Scientist: The target is a GIY-YIG nuclease family protein: MAKEYFVISVNHTTRHNRYIILWAENDAGYCGRIEAAGRYAEDRILSHLRYYNSGCDTVAVPCEVLERFAEPVEKKFFDTEGGKWVINCRKNWLEILKHTICKPQHKPEPEYKGSRRKQEA

Our starting design is a 90-residue minibinder: GEAERELERIIRAYIAQYSAAMEAAAAEVDEYDEESFLEFNAITERFIERILGAVRRFPGLSPAVKRRLSDYLFDRMREIFEEIEERFGQ

Predicted structure:
């Protein structure tokens, strides 16, 4: 079986998000549900690592990694029901970062509830 | 061109609606607590889910343009949420 990857938006997932933001197929947008996320071929990811696995904006992980801990979307959370999401939390990010396709260009600094925030005057 | 300006107008309208929804919720808060954060979070995620679908389906624009406009959207929504948190000493 050819290995497929999800592309995770590091830069658009913030501490204010319950779930981790994913890329849709063909670089054509973002989504919060696994079922809407693009499944990228390994050779596509490897050919454009600075784009799909930059670390600061994106990381690419095997689909099975996220699928292991994806959870059903909470009822009545979205306007439409169904699907699965990946909770935006420290535990999930630690697992994600262990399984990126390779070491990202820049060190990822994911944000989730409880991560360090900038102090503001 | 014209398609980019149209999506930009749509995004700005969503940001305005998001701001209004967040302010309405903030007006009901006496003391900021975990339930307040979860309510603001739910509003934020519902608005993100709506607009992400619209941007994804919008015709005639390159992925680079869509991502640039999405960056603007995410930055503005983050700023609005943070401004509310600052108001409550968070």
């Amino acid at each position: 079986m050819a290995k497929e990857y999800f592309v995770i938006s590091v830069n658009h997932t913030t501490r204010h998000n319950r779930y981790i933001i994913l890329w849709a197929e063909n670089d054509a947008g973002y989504c919060g549900r696994i079922e809407a996320a693009g499944r990228y071929a390994e050779d596509r990811i490897l050919s454009h690592l600075r784009y799909y696995n930059s670390g600061c904006d994106t990381v690419a992980v095997p689909c099975e990694v996220l699928e292991r801990f994806a959870e059903p979307v909470e009822k009545k959370f979205f306007d439409t029901e169904g699907g699965k999401w990946v909770i935006n939390c420290r535990k999930n990010w630690l697992e994600i970062l262990k399984h990126t396709i390779c070491k990202p260009q820049h060190k990822p600094e994911p944000e989730y509830k409880g991560s360090r925030r900038k102090q503001e005057a | 061109g014209e398609a980019e300006r149209e999506l930009e107008r749509i995004i700005r309208a969503y940001i305005a609606q998001y701001s209004a929804a967040m302010e309405a919720a903030a007006a009901e808060v006496d003391e900021y607590d975990e339930e307040s954060f979860l309510e603001f979070n739910a509003i934020t995620e519902r608005f993100i889910e709506r607009i992400l679908g619209a941007v994804r389906r919008f015709p005639g624009l390159s992925p680079a343009v869509k991502r640039r406009l999405s960056d603007y959207l995410f930055d503005r929504m983050r700023e609005i949420f943070e401004e509310i948190e600052e108001r409550f000493g968070q």

How does it sit?

Colleague: The structures and effects we discuss are a model's predictions, plausible but untested by experiment. The binder uses its second and third helices. Its Leu52, Arg67 and Phe74 gather around target Tyr30, while its Phe37, Asn41 and Phe81 meet target His16. Both target residues lie in loops.

Scientist: Round one changes Glu49 to Phe in binder helix 2. The glutamate forms a salt bridge with target Arg33 and touches target Phe78. What happens?

Colleague: Predicted binding is stronger, and this becomes the working design. The ring nestles among target Ile21, Cys31, Gly32, Phe78 and Trp85. Covering that largely nonpolar patch probably outweighs the lost salt bridge.

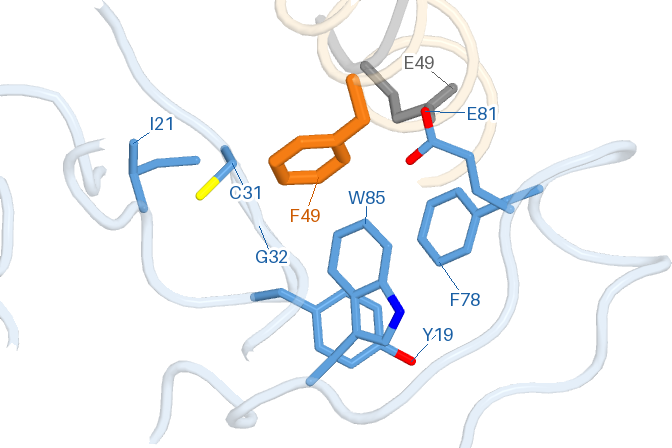
Glu49 to Phe near target Ile21, Phe78 and Trp85, with the old side chain gray, the new orange and target residues blue. Only one of the repeated predictions is pictured each time, with dashes for its possible hydrogen bonds; the description keeps to bonds found in a majority of the models.

Scientist: What about Lys66 to Phe with Glu85 to Gln, in helix 3? The lysine grazes target Ala28; the glutamate pairs with target Arg15 and hydrogen-bonds to target His16.

Colleague: The predicted effect is strongly negative, so neither stays. No reliable binding arrangement emerges, leaving no contacts to interpret.

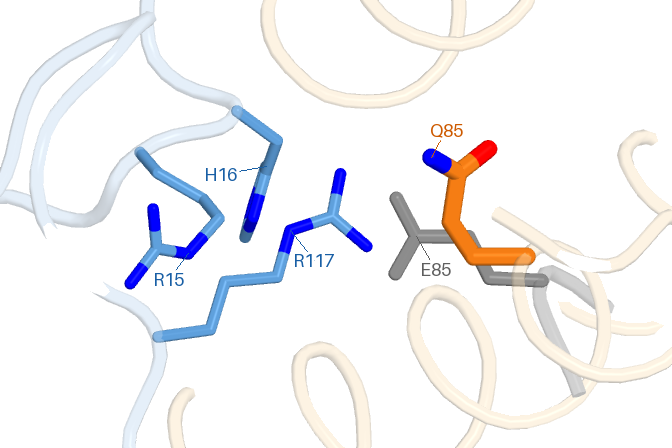
Glu85 to Gln near target Arg15, His16 and Arg117.

Scientist: Binder Phe81, in helix 3, rests against target His16. How does Phe81 to Arg fare?

Colleague: It is predicted to be neutral, and Phe81 stays. Arginine keeps that contact and adds a hydrogen bond to the histidine, perhaps compensating for the lost ring.

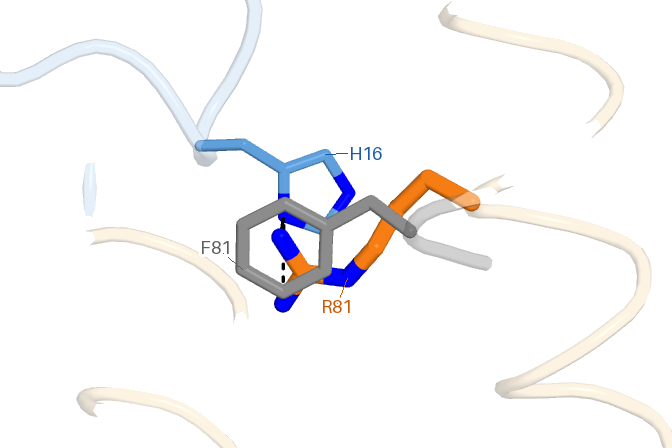
Phe81 to Arg beside target His16.

Scientist: And Glu85 to Gln alone, at that contact with target Arg15 and His16?

Colleague: That is predicted to weaken binding and is dropped. Glutamine only brushes target Arg117, so the lost charge pairing probably matters. The larger loss in round two suggests binder Phe66 added harm there.

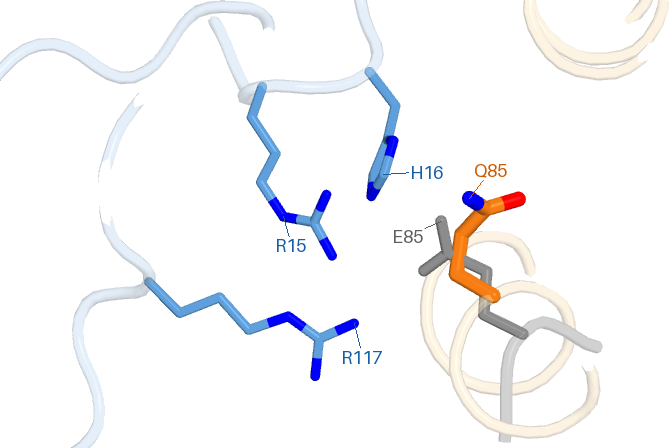
Glu85 to Gln with target Arg15, His16 and Arg117.

Scientist: Glu85 to Arg reverses the charge facing those same partners. What follows?

Colleague: Predicted binding is much weaker, so Glu85 remains. Arginine finds no stable partner, and binder Asn41 loses its hydrogen bond to the target backbone. Repulsion from target Arg15 could explain why this costs more than glutamine.

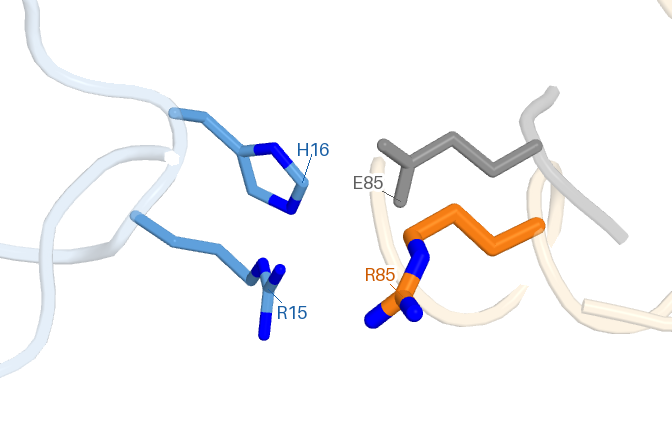
Glu85 to Arg near target Arg15 and His16.

Scientist: Round six combines Phe49 to Asp with Arg67 to His. The ring covers the nonpolar patch; the arginine, in helix 3, touches target Trp23 and Asp27 and hydrogen-bonds to target Tyr51.

Colleague: The pair is predicted to be deleterious and is discarded. Aspartate restores the bridge to target Arg33 but leaves most of the patch, while histidine contacts target Trp23, Asp27 and Tyr30. Losing the phenyl ring is a plausible cause, though neither mutation is isolated.

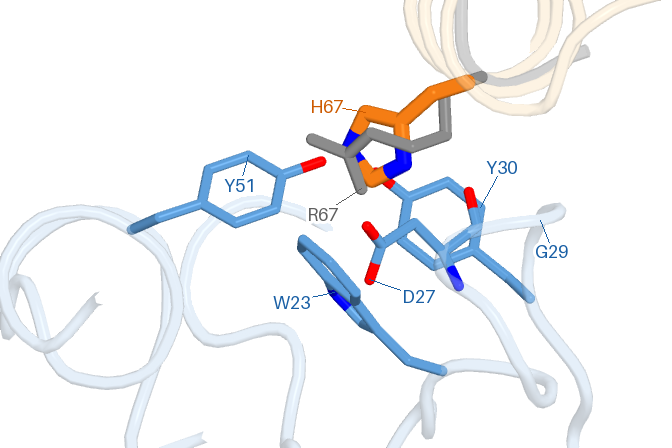
Arg67 to His near target Trp23, Asp27, Tyr30 and Tyr51.

Scientist: Binder Thr44, in helix 2, only skims target His16 and Asn17. What does Thr44 to Phe do?

Colleague: It is predicted to strengthen binding and joins the working design. The ring lies against target His16, and binder Arg78 gains contact with target Thr14 and His16. The larger side chain probably fills space that threonine leaves open.

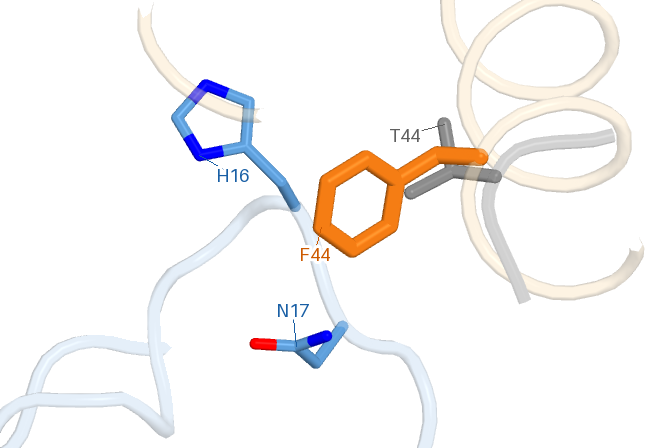
Thr44 to Phe beside target His16 and Asn17.

Scientist: Next come Asn41 to Arg and Arg67 to Lys. The asparagine, in helix 2, hydrogen-bonds to target His16's backbone; the old arginine meets target Trp23, Asp27, Tyr30 and Tyr51.

Colleague: The predicted effect is positive, and both are carried forward. Binder Arg41 lies along target His16 and Arg18, despite the latter's like charge. Binder Lys67 touches target Trp23 and hydrogen-bonds to target Tyr30. Either the added packing or the new hydrogen bond might be responsible.

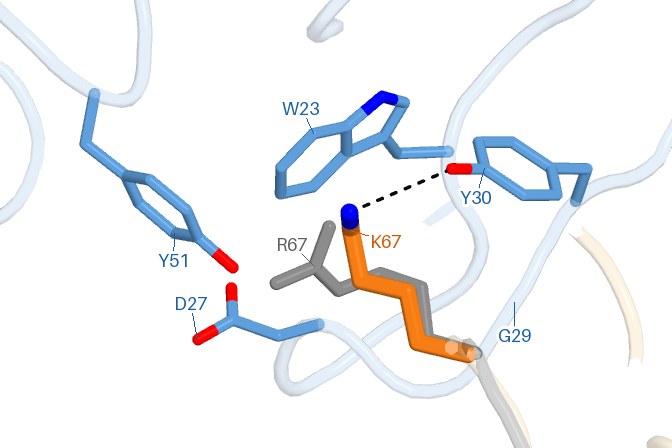
Arg67 to Lys near target Trp23, Asp27, Tyr30 and Tyr51.

Scientist: How about Glu34 to Asp with Arg78 to Asp? The glutamate, in helix 2, forms a salt bridge with target Lys113; the arginine, in helix 3, touches target His16.

Colleague: Predicted binding is about the same, so neither is kept. Binder Asp34 preserves the bridge and binder Asp78 hydrogen-bonds to the histidine, apparently an even exchange.

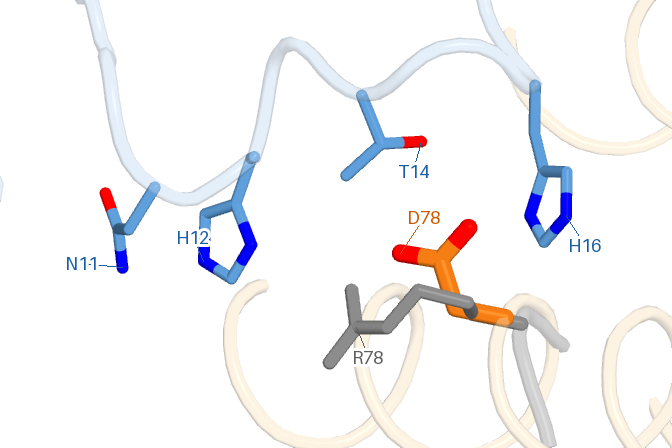
Arg78 to Asp near target His12, Thr14 and His16.

Scientist: Round ten pairs Glu45 to Asn with Leu73 to Ala. The glutamate, in helix 2, touches target Arg18 and hydrogen-bonds to its backbone; the leucine, in helix 3, has no lasting target partner.

Colleague: The predicted effect is neutral, and the working design stands. Asparagine keeps that backbone bond and adds bonds to target His16 and Asn17, while alanine stays out of contact. Extra hydrogen bonds may merely replace those made with water.

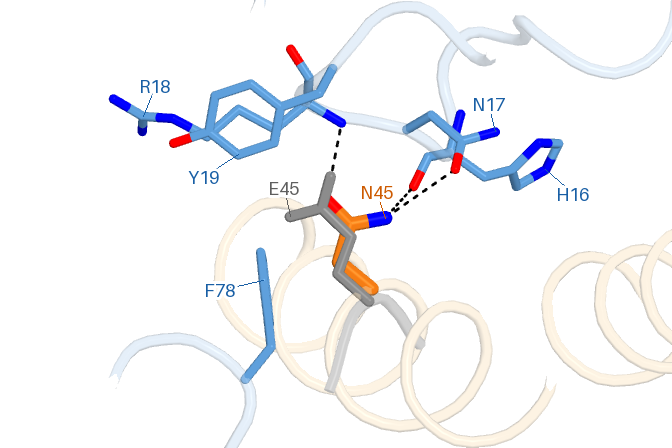
Glu45 to Asn near target His16, Asn17 and Arg18.

Scientist: Binder Glu39, in helix 2, makes no consistent target contact. What of Glu39 to Arg?

Colleague: Predicted binding hardly changes, so it is left out. Arginine finds no partner either, which probably makes the charge here unimportant.

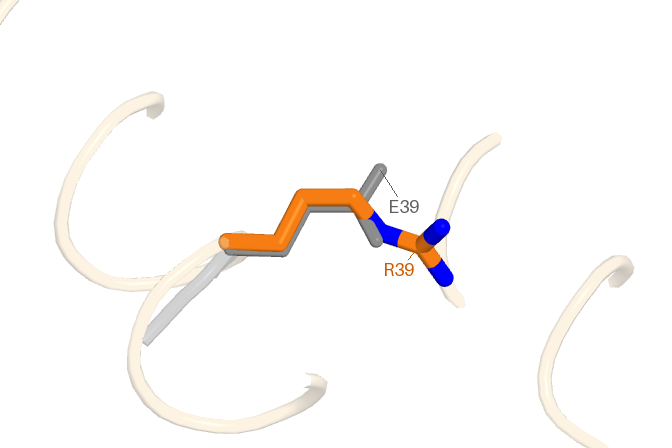
Glu39 to Arg, with no target residue close enough to draw.

Scientist: Now take Phe37 to Val with Leu52 to Phe, both in helix 2. The originals touch target Lys113 and Tyr30, respectively.

Colleague: Together they are predicted to weaken binding greatly and are rejected. Valine loses contact, while the new ring meets target Tyr30 and Cys31, and binder Lys67 loses its hydrogen bond to that tyrosine. Lost packing at 37 or crowding at 52 could be responsible.

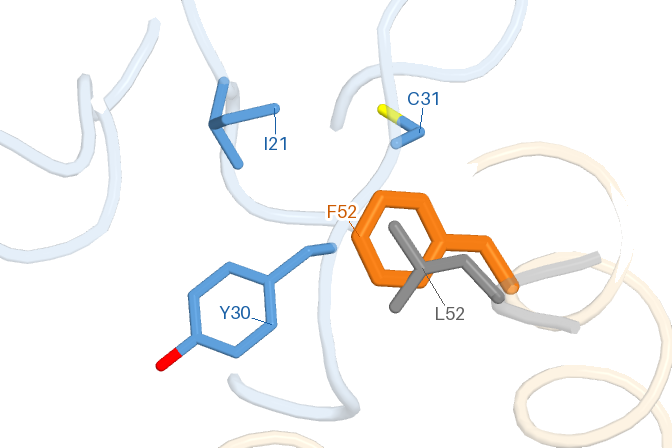
Leu52 to Phe near target Ile21, Tyr30 and Cys31.

Scientist: And Phe37 to His with Asp71 to Glu? The phenylalanine leans on target Lys113; the aspartate, in helix 3, hydrogen-bonds to target His12 and Tyr30.

Colleague: The predicted effect is negative, so both originals stay. Glutamate keeps those bonds, but histidine only grazes target Arg15 and Lys113. Both rounds replacing binder Phe37 suffer, suggesting its packing matters, though each includes another mutation.

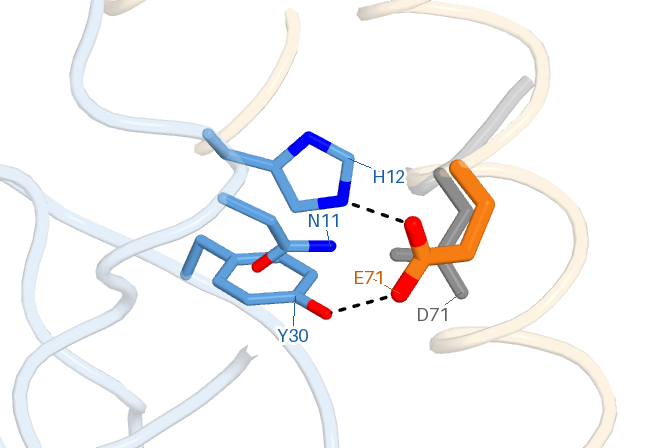
Asp71 to Glu near target Asn11, His12 and Tyr30.

Scientist: Binder Arg56, in helix 2, touches target Ala24 and hydrogen-bonds to target Tyr30's backbone. What about Arg56 to Tyr?

Colleague: It is predicted to be neutral and is not adopted. The ring rests against target Ala24 and Ala28, perhaps making up for the lost bond.

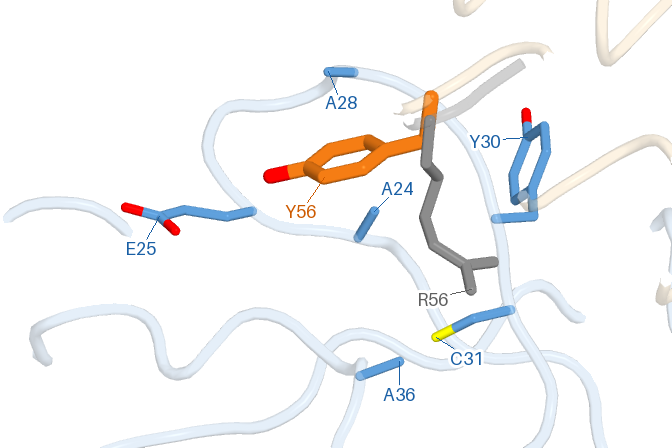
Arg56 to Tyr near target Ala24, Ala28 and Tyr30.

Scientist: Glu34 to Ser replaces the acid paired with target Lys113. How does that go?

Colleague: Predicted binding is essentially unchanged, and Glu34 stays. Serine makes no lasting contact, so that salt bridge seems to contribute little.

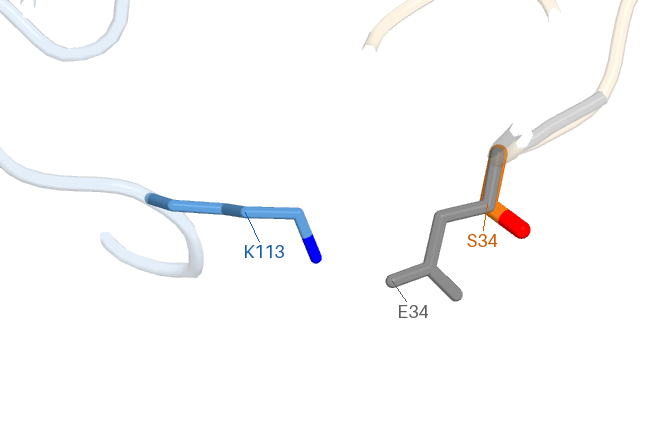
Glu34 to Ser near target Lys113.

Scientist: Round sixteen brings Lys66 to Leu and Asp71 to Asn. The lysine touches target Ala28, and the aspartate bonds to target His12 and Tyr30.

Colleague: The predicted effect is neutral, so neither is retained. Both replacements keep those contacts, suggesting that position 71 can do its hydrogen bonding without a charge.

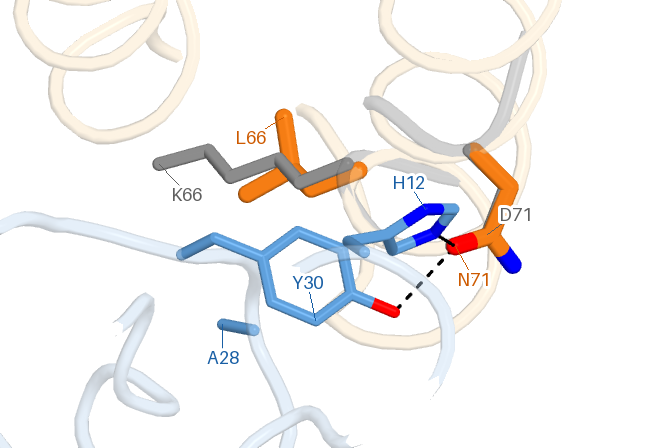
Asp71 to Asn and Lys66 to Leu with target His12, Ala28 and Tyr30.

Scientist: Binder Asp75, in helix 3, just reaches target His12. What does Asp75 to Glu give?

Colleague: There is little predicted change, and Asp75 remains. Glutamate has no stable partner, consistent with a position at the interface's edge.

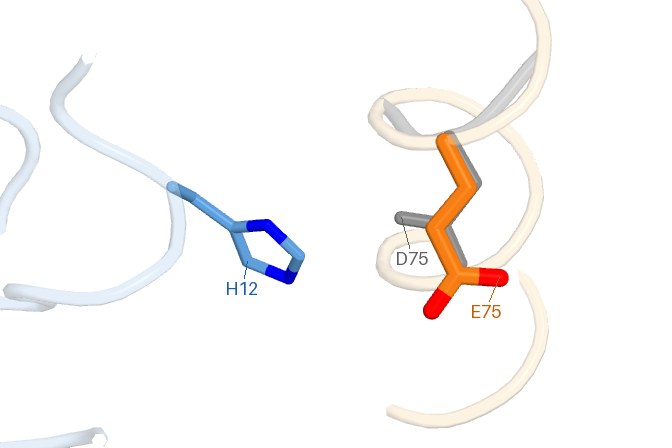
Asp75 to Glu near target His12.

Scientist: What about Glu34 to Leu with Arg78 to Glu, where the originals meet target Lys113 and His16, respectively?

Colleague: They are predicted to be neutral together and are set aside. Leucine scarcely reaches the lysine, while glutamate hydrogen-bonds to target Thr14 and His16. Those polar partners seem to accept either charge at binder position 78.

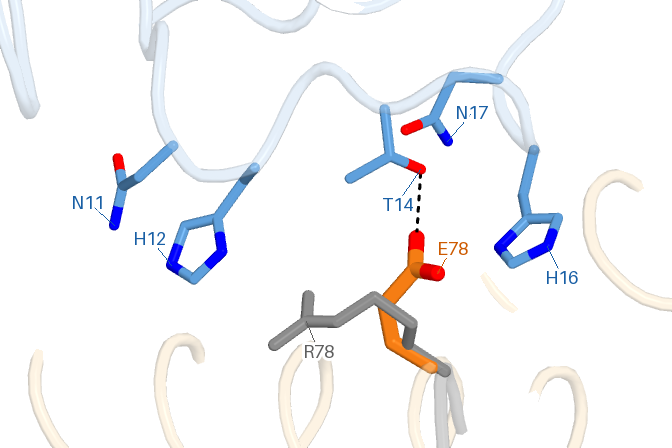
Arg78 to Glu near target Thr14 and His16.

Scientist: And Glu45 to His, where the glutamate lies against target Arg18 and bonds to its backbone?

Colleague: Predicted binding holds level, so Glu45 stays. Histidine preserves both contacts. Glutamate, asparagine and histidine all make the backbone bond, which may matter more than charge.

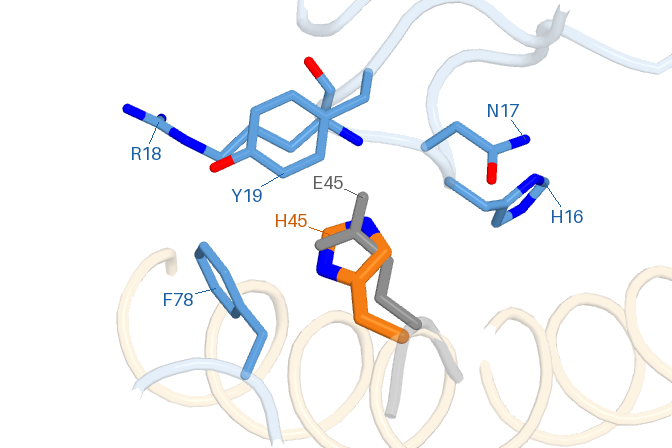
Glu45 to His near target Asn17, Arg18 and Tyr19.

Scientist: Which design is best overall?

Colleague: The one carrying Glu49 to Phe, Thr44 to Phe, Asn41 to Arg and Arg67 to Lys. Its predicted binding is much stronger than the starting design's, and its interface is modelled with confidence.

Its sequence is: GEAERELERIIRAYIAQYSAAMEAAAAEVDEYDEESFLEFRAIFERFIFRILGAVRRFPGLSPAVKKRLSDYLFDRMREIFEEIEERFGQ

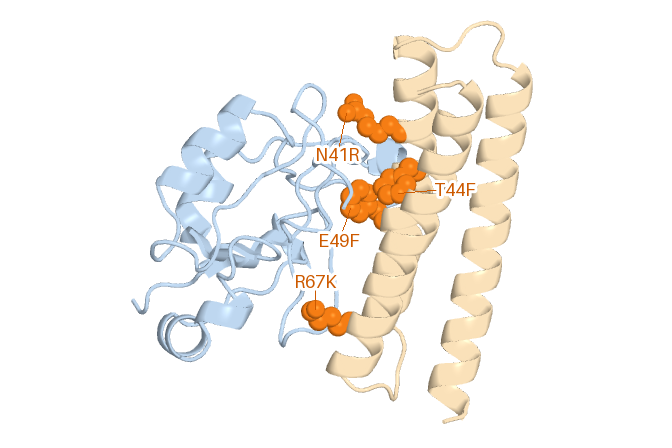
The final complex, with the target pale blue, the binder pale orange and mutated side chains as orange spheres.

Scientist: So what does this target want from a binder?

Colleague: The predictions favor aromatic rings at binder position 49, on the target's nonpolar patch around Ile21, Phe78 and Trp85, and at 44, against target His16. They also favor binder Arg41 and Lys67 as a pair, and an acid at 85 facing target Arg15. Around target Tyr30, the best design keeps its own nonpolar Leu52 and Phe74 and a hydrogen-bonding side chain at 71. Binder positions 34, 39, 45, 56, 75, 78 and 81 tolerate the replacements tried, without predicted gain.

The predictions argue against neutralizing or reversing the charge at 85. With less certainty, because the mutations came in pairs, they also discourage an aspartate at 49, replacing binder Phe37, and putting bulky rings at 52 or 66.